The target was a LysR-family transcriptional regulator from Enterobacterales, possibly a single domain of the full protein. Its site combined helices and loops, with exposed backbone, small hydrophobic patches and several charged side chains.

Target sequence: MSKDKAITLESLRVMDAIDRRGSFAAAADELNRVPSALSYTMQKLEEDLDVVLFDRSGHRTKFTNVGRMLLERGRILLEAADKLTSDAEALARGLGATYYDCV

Starting minibinder, 89 residues: MSELEKEVKEIVEKAKKELPSREFKFILGSLDGGYDNLLRKLENADKELLEKYKKEYEEMKKFYEGKGRKTLAEFTEMIIKLYEKRINQ

In silico complex, binder last:
């Protein structure tokens, strides 16, 4: 029940940025956020799902197997959300202007 | 060392002494790069972005308070005060 509310697009974007940038600090810079806010967002996600997504034993950021799976499948959701956004924007432009799509 | 650098260092060193290492990392973003990131944001952010970052720390403080994480909430408050000081310059 609480798990239905745990995964947000925000949380998936945070995971994606952490993976691409290699650290919470670098991801935070990309997202214009403070690193501890990303840590707090990930901590909430782990609590809500009752899983461990990050291996915190070392100095470097590292996903667990569950974290890697969630990230990989989460990217599919992010792509769909981005497509939905761009389609909505294109439709709104079509309602306000006439365009012919070359493809 | 600038006065801002000294203030950040004092907060970080106090947190390192008073918190278990796992919890110390929460103050800085849990794993890496947090001290340098904290200092860079305080030094370089414009007023609008400083306000945004301060608001994020305020939300974190409420979260830690709700979880009974009193020491983390106190250090988060110290960081908030530093942002307030910077905003008012």

All structures and binding outcomes here were computed, not measured.

At the start, binder helix 3 met target Asp29 through Asn37, Arg40 and Lys41, while helix 4 ran along the target from Asn32 to Glu47. Binder helix 2 and the following loop reached target Gln43 and Thr61. Every swap was made in the binder, and each trial was compared with the working design, the best found up to then.

## Trial 1: positions 31 and 67

Leu31→Ile + Lys67→Gln left predicted binding about the same. In the binder loop, Ile31 gave up leucine's contact with target Thr61. On helix 4, Gln67 replaced a salt bridge to target Glu47 with a hydrogen bond. Neither original contact seemed essential, and the starting design was kept.

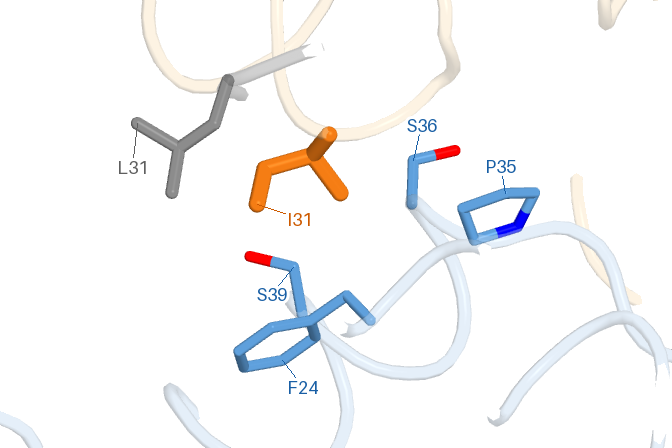
Leu31→Ile near target Phe24, Pro35, Ser36 and Ser39, with the old binder overlaid on the new pose (old side chain gray, new orange, target residues blue). Each close-up shows one of several predicted models, with close polar atoms joined by dashes; the description keeps to bonds found in a majority of the models.

## Trial 2: positions 29 and 33

Gly29→Gln + Gly33→Leu was examined next, and modelled binding was diminished. Binder Gly29, in the loop, had grazed target Phe24, Pro35, Ser36 and Ser39, while binder Gly33 on helix 3 had no lasting contact. The variant could not be placed reliably and was dropped. Larger side chains may have crowded the approach or strained the loop.

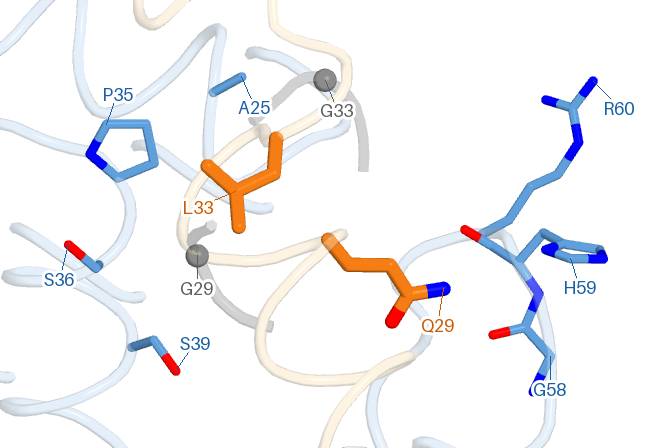
Gly29→Gln + Gly33→Leu overlaid on the earlier pose, near target Ala25, Pro35, Ser39 and His59.

## Trial 3: positions 26 and 29

Adding Phe26→His + Gly29→Leu was expected to weaken binding. Binder Phe26 on helix 2 had rested against target Gln43, but the variant gave no dependable pose for comparison and was set aside. A second setback involving binder Gly29 hinted at limited room there, though neither trial isolated it.

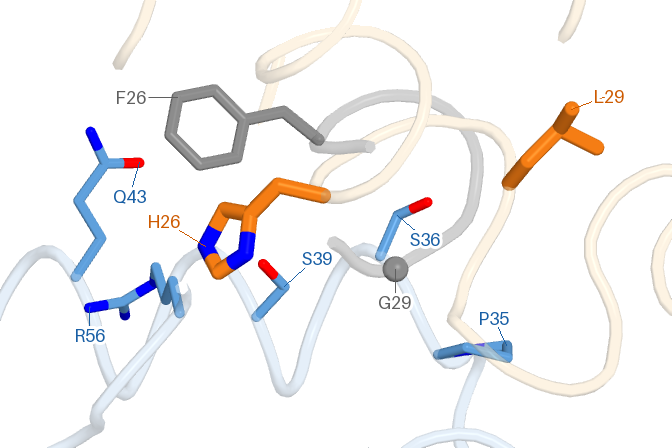
Phe26→His + Gly29→Leu beside target Pro35, Ser36, Ser39, Gln43 and Arg56.

## Trial 4: positions 31 and 40

When Leu31→Asp + Arg40→His went into the binder, predicted affinity rose. Where leucine had touched target Thr61, binder Asp31 lay against target Ser23 and Phe24 and hydrogen-bonded to the backbone of Phe24 and Ala25. Binder Lys25 also gained a bond to the target Arg56 backbone, and binder Ser30 met target Phe24.

On helix 3, His40 lost arginine's salt bridge to target Asp29. A carboxylate suits exposed backbone amides, so the loop's gains plausibly outweighed that loss. Both swaps entered the working design.

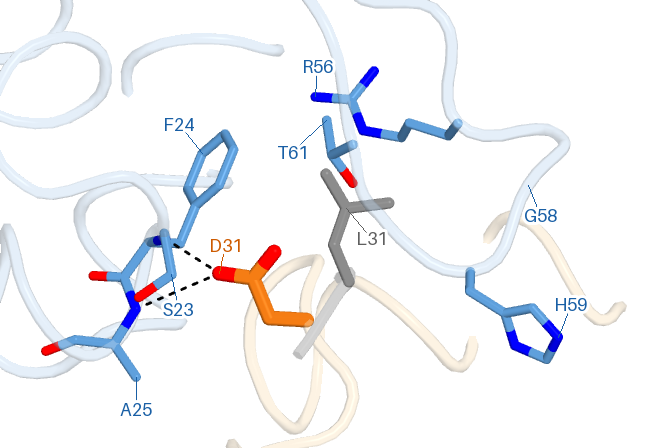
Leu31→Asp with target Ser23, Phe24, Ala25 and Thr61.

## Trial 5: positions 28 and 63

Leu28→Arg + Phe63→Ser was a setback for predicted binding. On helix 2, Arg28 lost leucine's faint contact with target Pro35 and Ser36. On helix 4, Ser63 stayed against target Tyr40 and hydrogen-bonded to it, but lost target Lys44. Binder Lys25 gave up its backbone bond and sat near the positive charge of target Arg56, a possible penalty despite new contacts from binder Phe26. Neither swap was kept.

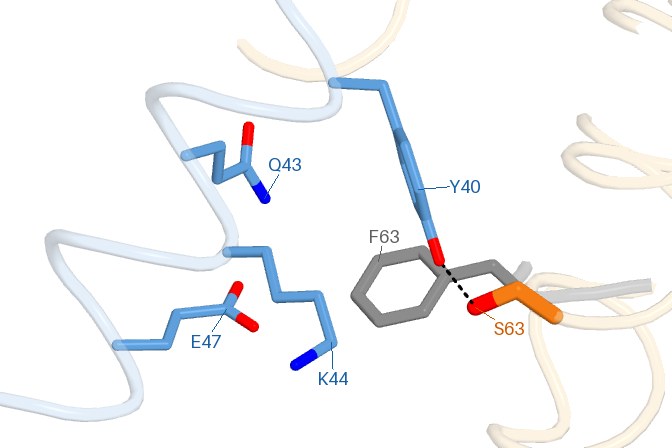
Phe63→Ser with target Tyr40, Gln43, Lys44 and Glu47.

## Trial 6: positions 37 and 63

Asn37→Val + Phe63→Met made predicted binding much weaker. Binder Asn37 had hydrogen-bonded to target Asp29 and leaned on Pro35, while binder Phe63 had covered target Tyr40 and Lys44. Valine's side chain cannot donate that bond, but without a trustworthy pose this explanation remained tentative. The pair was discarded.

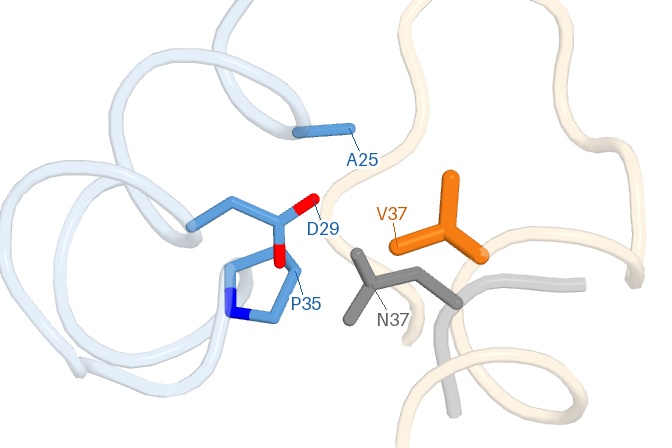
Asn37→Val with target Ala25, Asp29 and Pro35.

## Trial 7: positions 25 and 30

Here Lys25→Phe + Ser30→Phe was examined, and computed binding was greatly diminished. Binder Lys25 on helix 2 had bonded to the target Arg56 backbone. Binder Ser30, in the loop, had touched target Phe24 and hydrogen-bonded to Ser39 and Thr61. Neither phenylalanine held a contact, suggesting that bulky nonpolar rings fitted this polar patch poorly. Both were rejected.

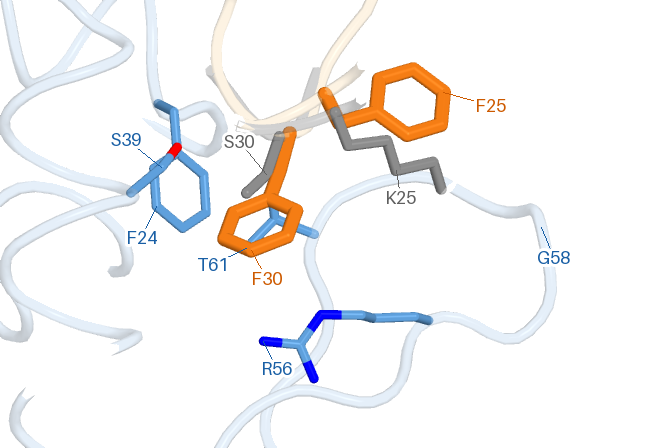
Lys25→Phe + Ser30→Phe with target Phe24, Ser39, Arg56, Gly58 and Thr61.

## Trial 8: positions 30 and 63

Adding Ser30→Lys + Phe63→Gln was expected to make binding far weaker. Binder Lys30 kept none of serine's contacts, and binder Lys25 lost its backbone bond. Binder Gln63 touched and hydrogen-bonded to target Tyr40 but no longer reached Lys44. The loop may have needed serine's small size as well as its polarity. The working design stood.

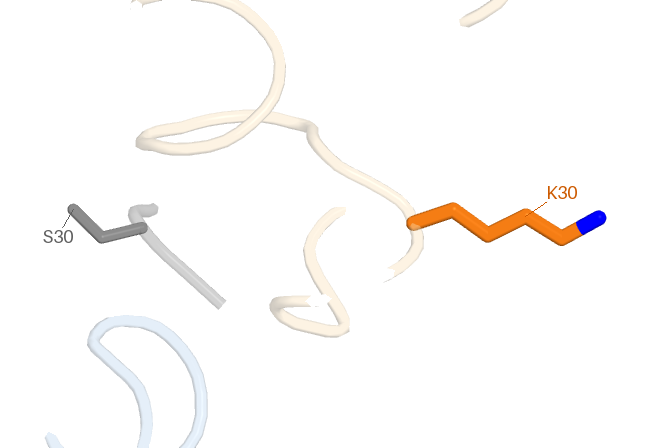
Ser30→Lys, with the old binder overlaid on the new pose and no target residue near enough to draw.

## Trial 9: positions 25 and 26

With Lys25→Tyr + Phe26→Val in the binder, predicted affinity fell. Binder Tyr25 lost the bond to the target Arg56 backbone. Binder Val26 only skimmed target Ser36 and Gln43, whereas phenylalanine had rested on Ser39 and Gln43. Losing lysine's flexible hydrogen-bond donor was a plausible cause, though the two effects could not be separated. Neither swap was retained.

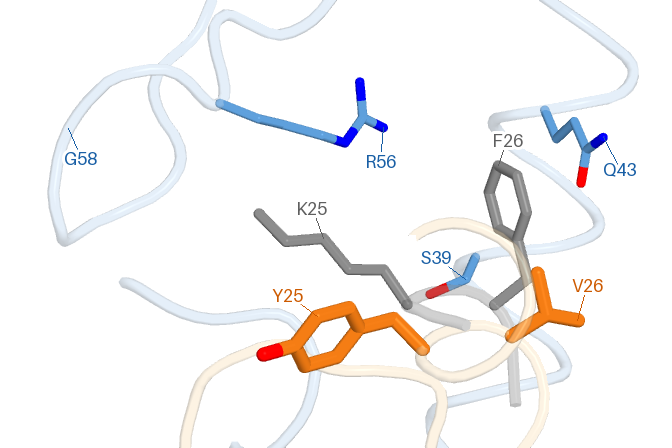
Lys25→Tyr + Phe26→Val with target Ser39, Gln43, Arg56 and Gly58.

## Trial 10: positions 31 and 37

Introduced together, Asp31→Tyr + Asn37→Ala was a large setback for modelled binding. The swaps removed the carboxylate that had bonded to the backbone of target Phe24 and Ala25, and the amide that had bonded to target Asp29. No reliable arrangement emerged, so either loss, or tyrosine's bulk, might have been responsible. The pair was dropped.

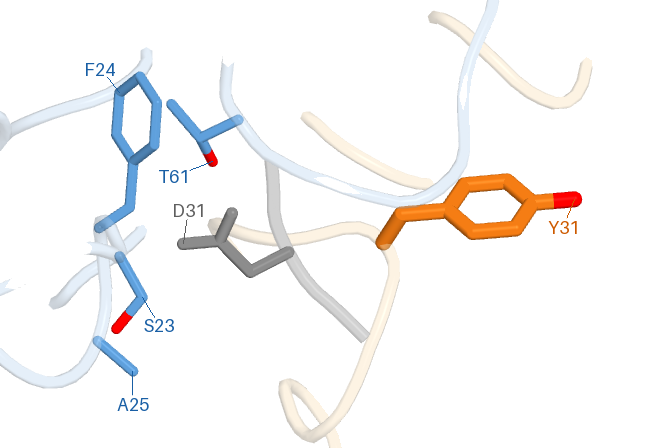
Asp31→Tyr with target Ser23, Phe24, Ala25 and Thr61.

## Trial 11: positions 63 and 67

Phe63→Val + Lys67→Tyr made predicted binding stronger. Binder Val63 kept target Tyr40 but lost Lys44, and binder Tyr67 traded the salt bridge to target Glu47 for a glancing contact with Tyr40. These local changes did not explain the gain.

The binder shifted, however. Its Gly29 formed a backbone-to-backbone bond with target Phe24, and its Phe26 gained a backbone bond to target Ser39 and contact with Tyr40. This seating may have outweighed contacts lost by binder Lys25, Ser30 and Lys41. Both swaps were carried forward.

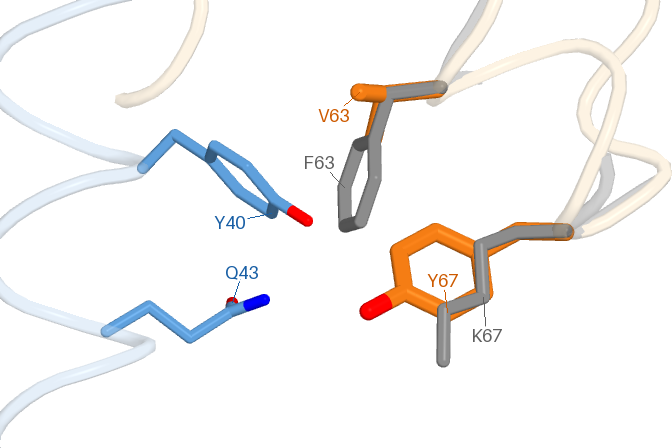
Phe63→Val + Lys67→Tyr near target Tyr40 and Gln43, with the old binder overlaid on the new pose.

## Trial 12: positions 37 and 49

Asn37→Asp + Leu49→Ala was tested, and predicted binding was sharply diminished. Binder Asp37 still touched target Pro35, but lost the hydrogen bonds to target Ala25 and Asp29 and put a negative charge beside the latter. Repulsion probably contributed. On helix 4, Ala49 also lost leucine's contact with target Asn32. Neither swap was kept.

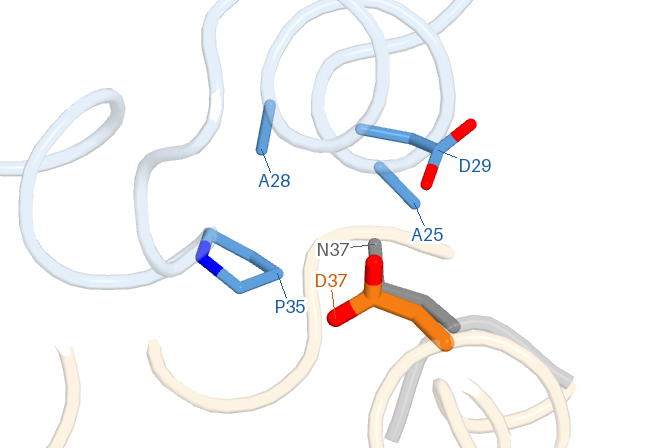
Asn37→Asp with target Ala25, Ala28, Asp29 and Pro35.

## Trial 13: positions 26 and 57

Adding Phe26→Gln + Tyr57→Phe was predicted to loosen binding. Binder Gln26 merely brushed target Ser36, giving up Ser39, Tyr40 and Gln43, while Phe57 on helix 4 kept tyrosine's contact with target Val34. Binder Gly29 lost its backbone bonds to target Phe24 and Ala25, and binder Asp31 lost a bond it now made to target His59. The cost may therefore have come from unsettling the loop. The working design was unchanged.

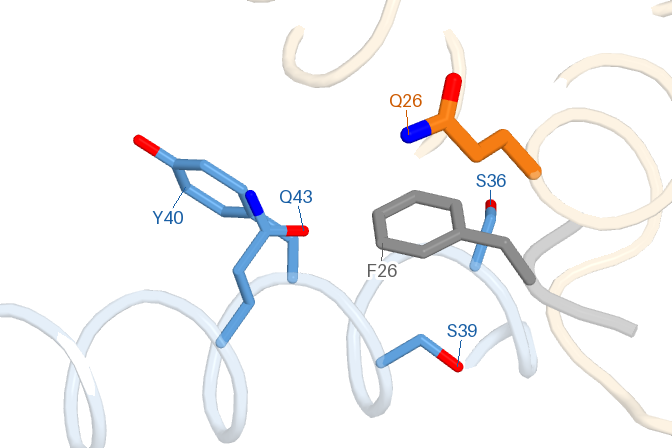
Phe26→Gln with target Ser36, Ser39, Tyr40 and Gln43.

## Trial 14: positions 26 and 31

When Phe26→Asp + Asp31→His went in, computed affinity rose. Binder Asp26 made only light contacts around target Ser39 and Gln43, so the ring was evidently dispensable in this combination. Binder His31 stayed against target His59 without aspartate's hydrogen bond, and binder Asp32 bonded to that histidine instead. Binder Lys25 regained the target Arg56 backbone. These neighbouring bonds may explain the gain, and both swaps joined the working design.

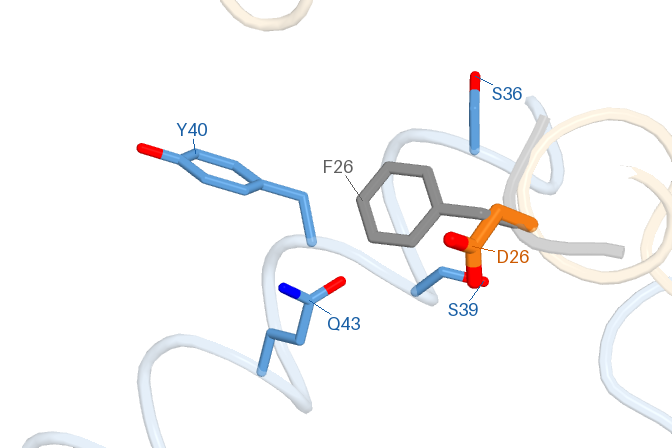
Phe26→Asp with target Ser36, Ser39, Tyr40 and Gln43.

## Trial 15: positions 29 and 31

Gly29→Tyr + His31→Tyr was a severe setback for predicted binding. Binder Tyr29 lost glycine's backbone bonds to target Phe24 and Ala25, and binder Tyr31 left target His59. Both rings made only marginal contacts, including with target Pro35. Their bulk probably kept the loop from seating, and they were rejected.

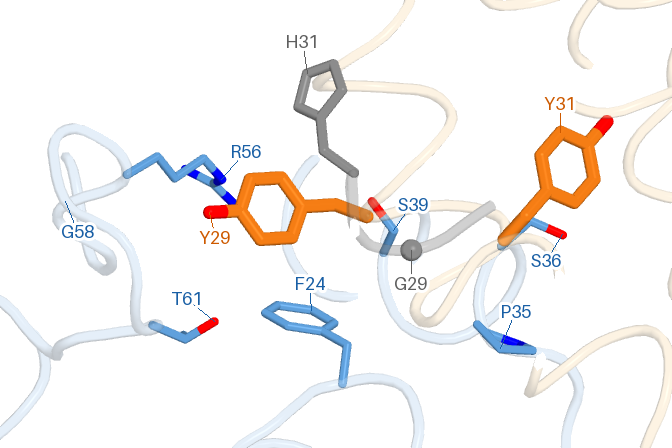
Gly29→Tyr + His31→Tyr near target Phe24, Pro35, Ser39 and Thr61, with the old binder overlaid on the new pose.

## Trial 16: positions 22 and 41

Arg22→Met + Lys41→Tyr made modelled binding far weaker. On helix 2, Met22 kept contact with target Arg56 while removing a like-charge pairing, and binder Asp26 gained a salt bridge to that arginine. Those changes looked favorable, so suspicion fell on helix 3, where Tyr41 still bonded to target backbone but lost lysine's salt bridge to target Asp29. Binder Tyr53 also lost its bond to target Asn32. The pair was discarded.

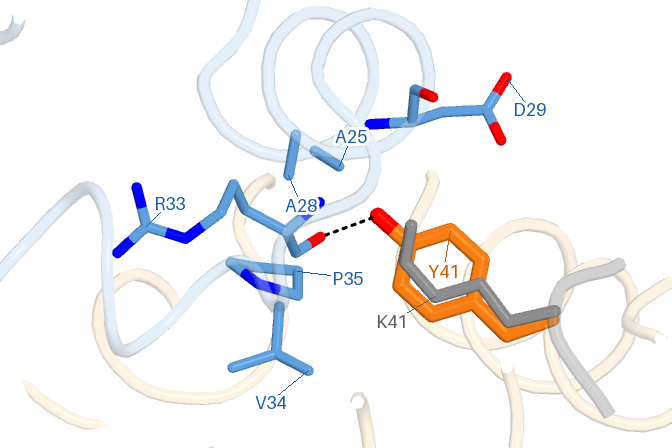
Lys41→Tyr with target Ala28, Asp29, Arg33 and Pro35.

## Trial 17: positions 28 and 32

Here Leu28→Ile + Asp32→Asn was examined, and predicted binding was greatly reduced. Binder Ile28 grazed target Ala25 and Pro35, as leucine had. In the binder loop, Asn32 lost the hydrogen bond to target His59, perhaps because a neutral amide is a poorer partner for histidine than a carboxylate. Binder Tyr53 also lost its bond to the target's own Asn32. Isoleucine's branching could have disturbed helix 2 as well. Neither swap was kept.

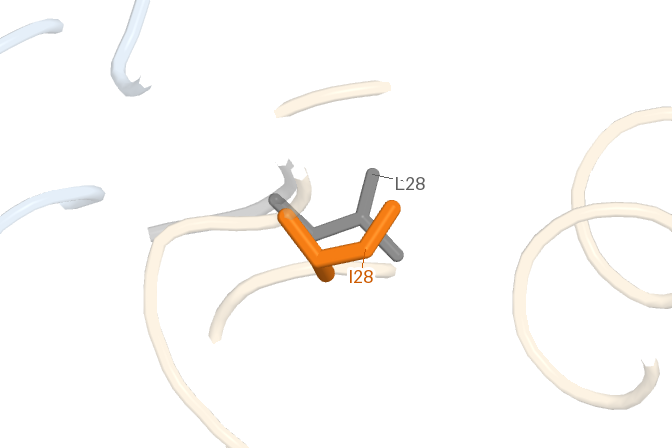
Leu28→Ile, with no target residue near enough to draw.

## The resulting design

The best design came from trial 14 and was predicted to bind far better than the start. It carried Phe26→Asp + Leu31→His + Arg40→His + Phe63→Val + Lys67→Tyr.

Final sequence: MSELEKEVKEIVEKAKKELPSREFKDILGSHDGGYDNLLHKLENADKELLEKYKKEYEEMKKVYEGYGRKTLAEFTEMIIKLYEKRINQ

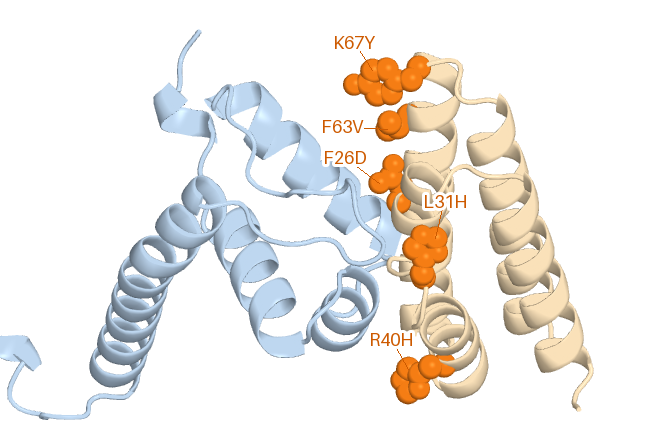
The final complex, with the target pale blue, the binder pale orange and side chains changed from the start as orange spheres.

## What the target wanted

Because swaps came in pairs, preferences at single positions remained inferences. The predictions favored a closely seated binder loop, with glycine at 29 against the backbone of target Phe24 and Ala25, a small polar serine at 30, and His31 and Asp32 facing target His59. They also favored lysine at binder position 25, donating hydrogen bonds to the target loop from Arg56 to Thr61.

On binder helix 3, the favored partners for target Asp29 were a neutral donor, Asn37, and a positive charge, Lys41. On helix 4, binder Leu49, Tyr53, Tyr57, Met60 and Val63 supplied hydrophobic and aromatic contact from target Asn32 to Tyr40, and binder Glu56 paired with target Arg33, though much of this face was never varied. The original rings at binder positions 26 and 63 and salt bridges from 40 and 67 proved replaceable.

The predictions disfavored designs with bulk at binder positions 29 or 30, aromatic rings at 25, tyrosine at 31, a negative or nonpolar side chain at 37, or loss of the charge at 32 or 41.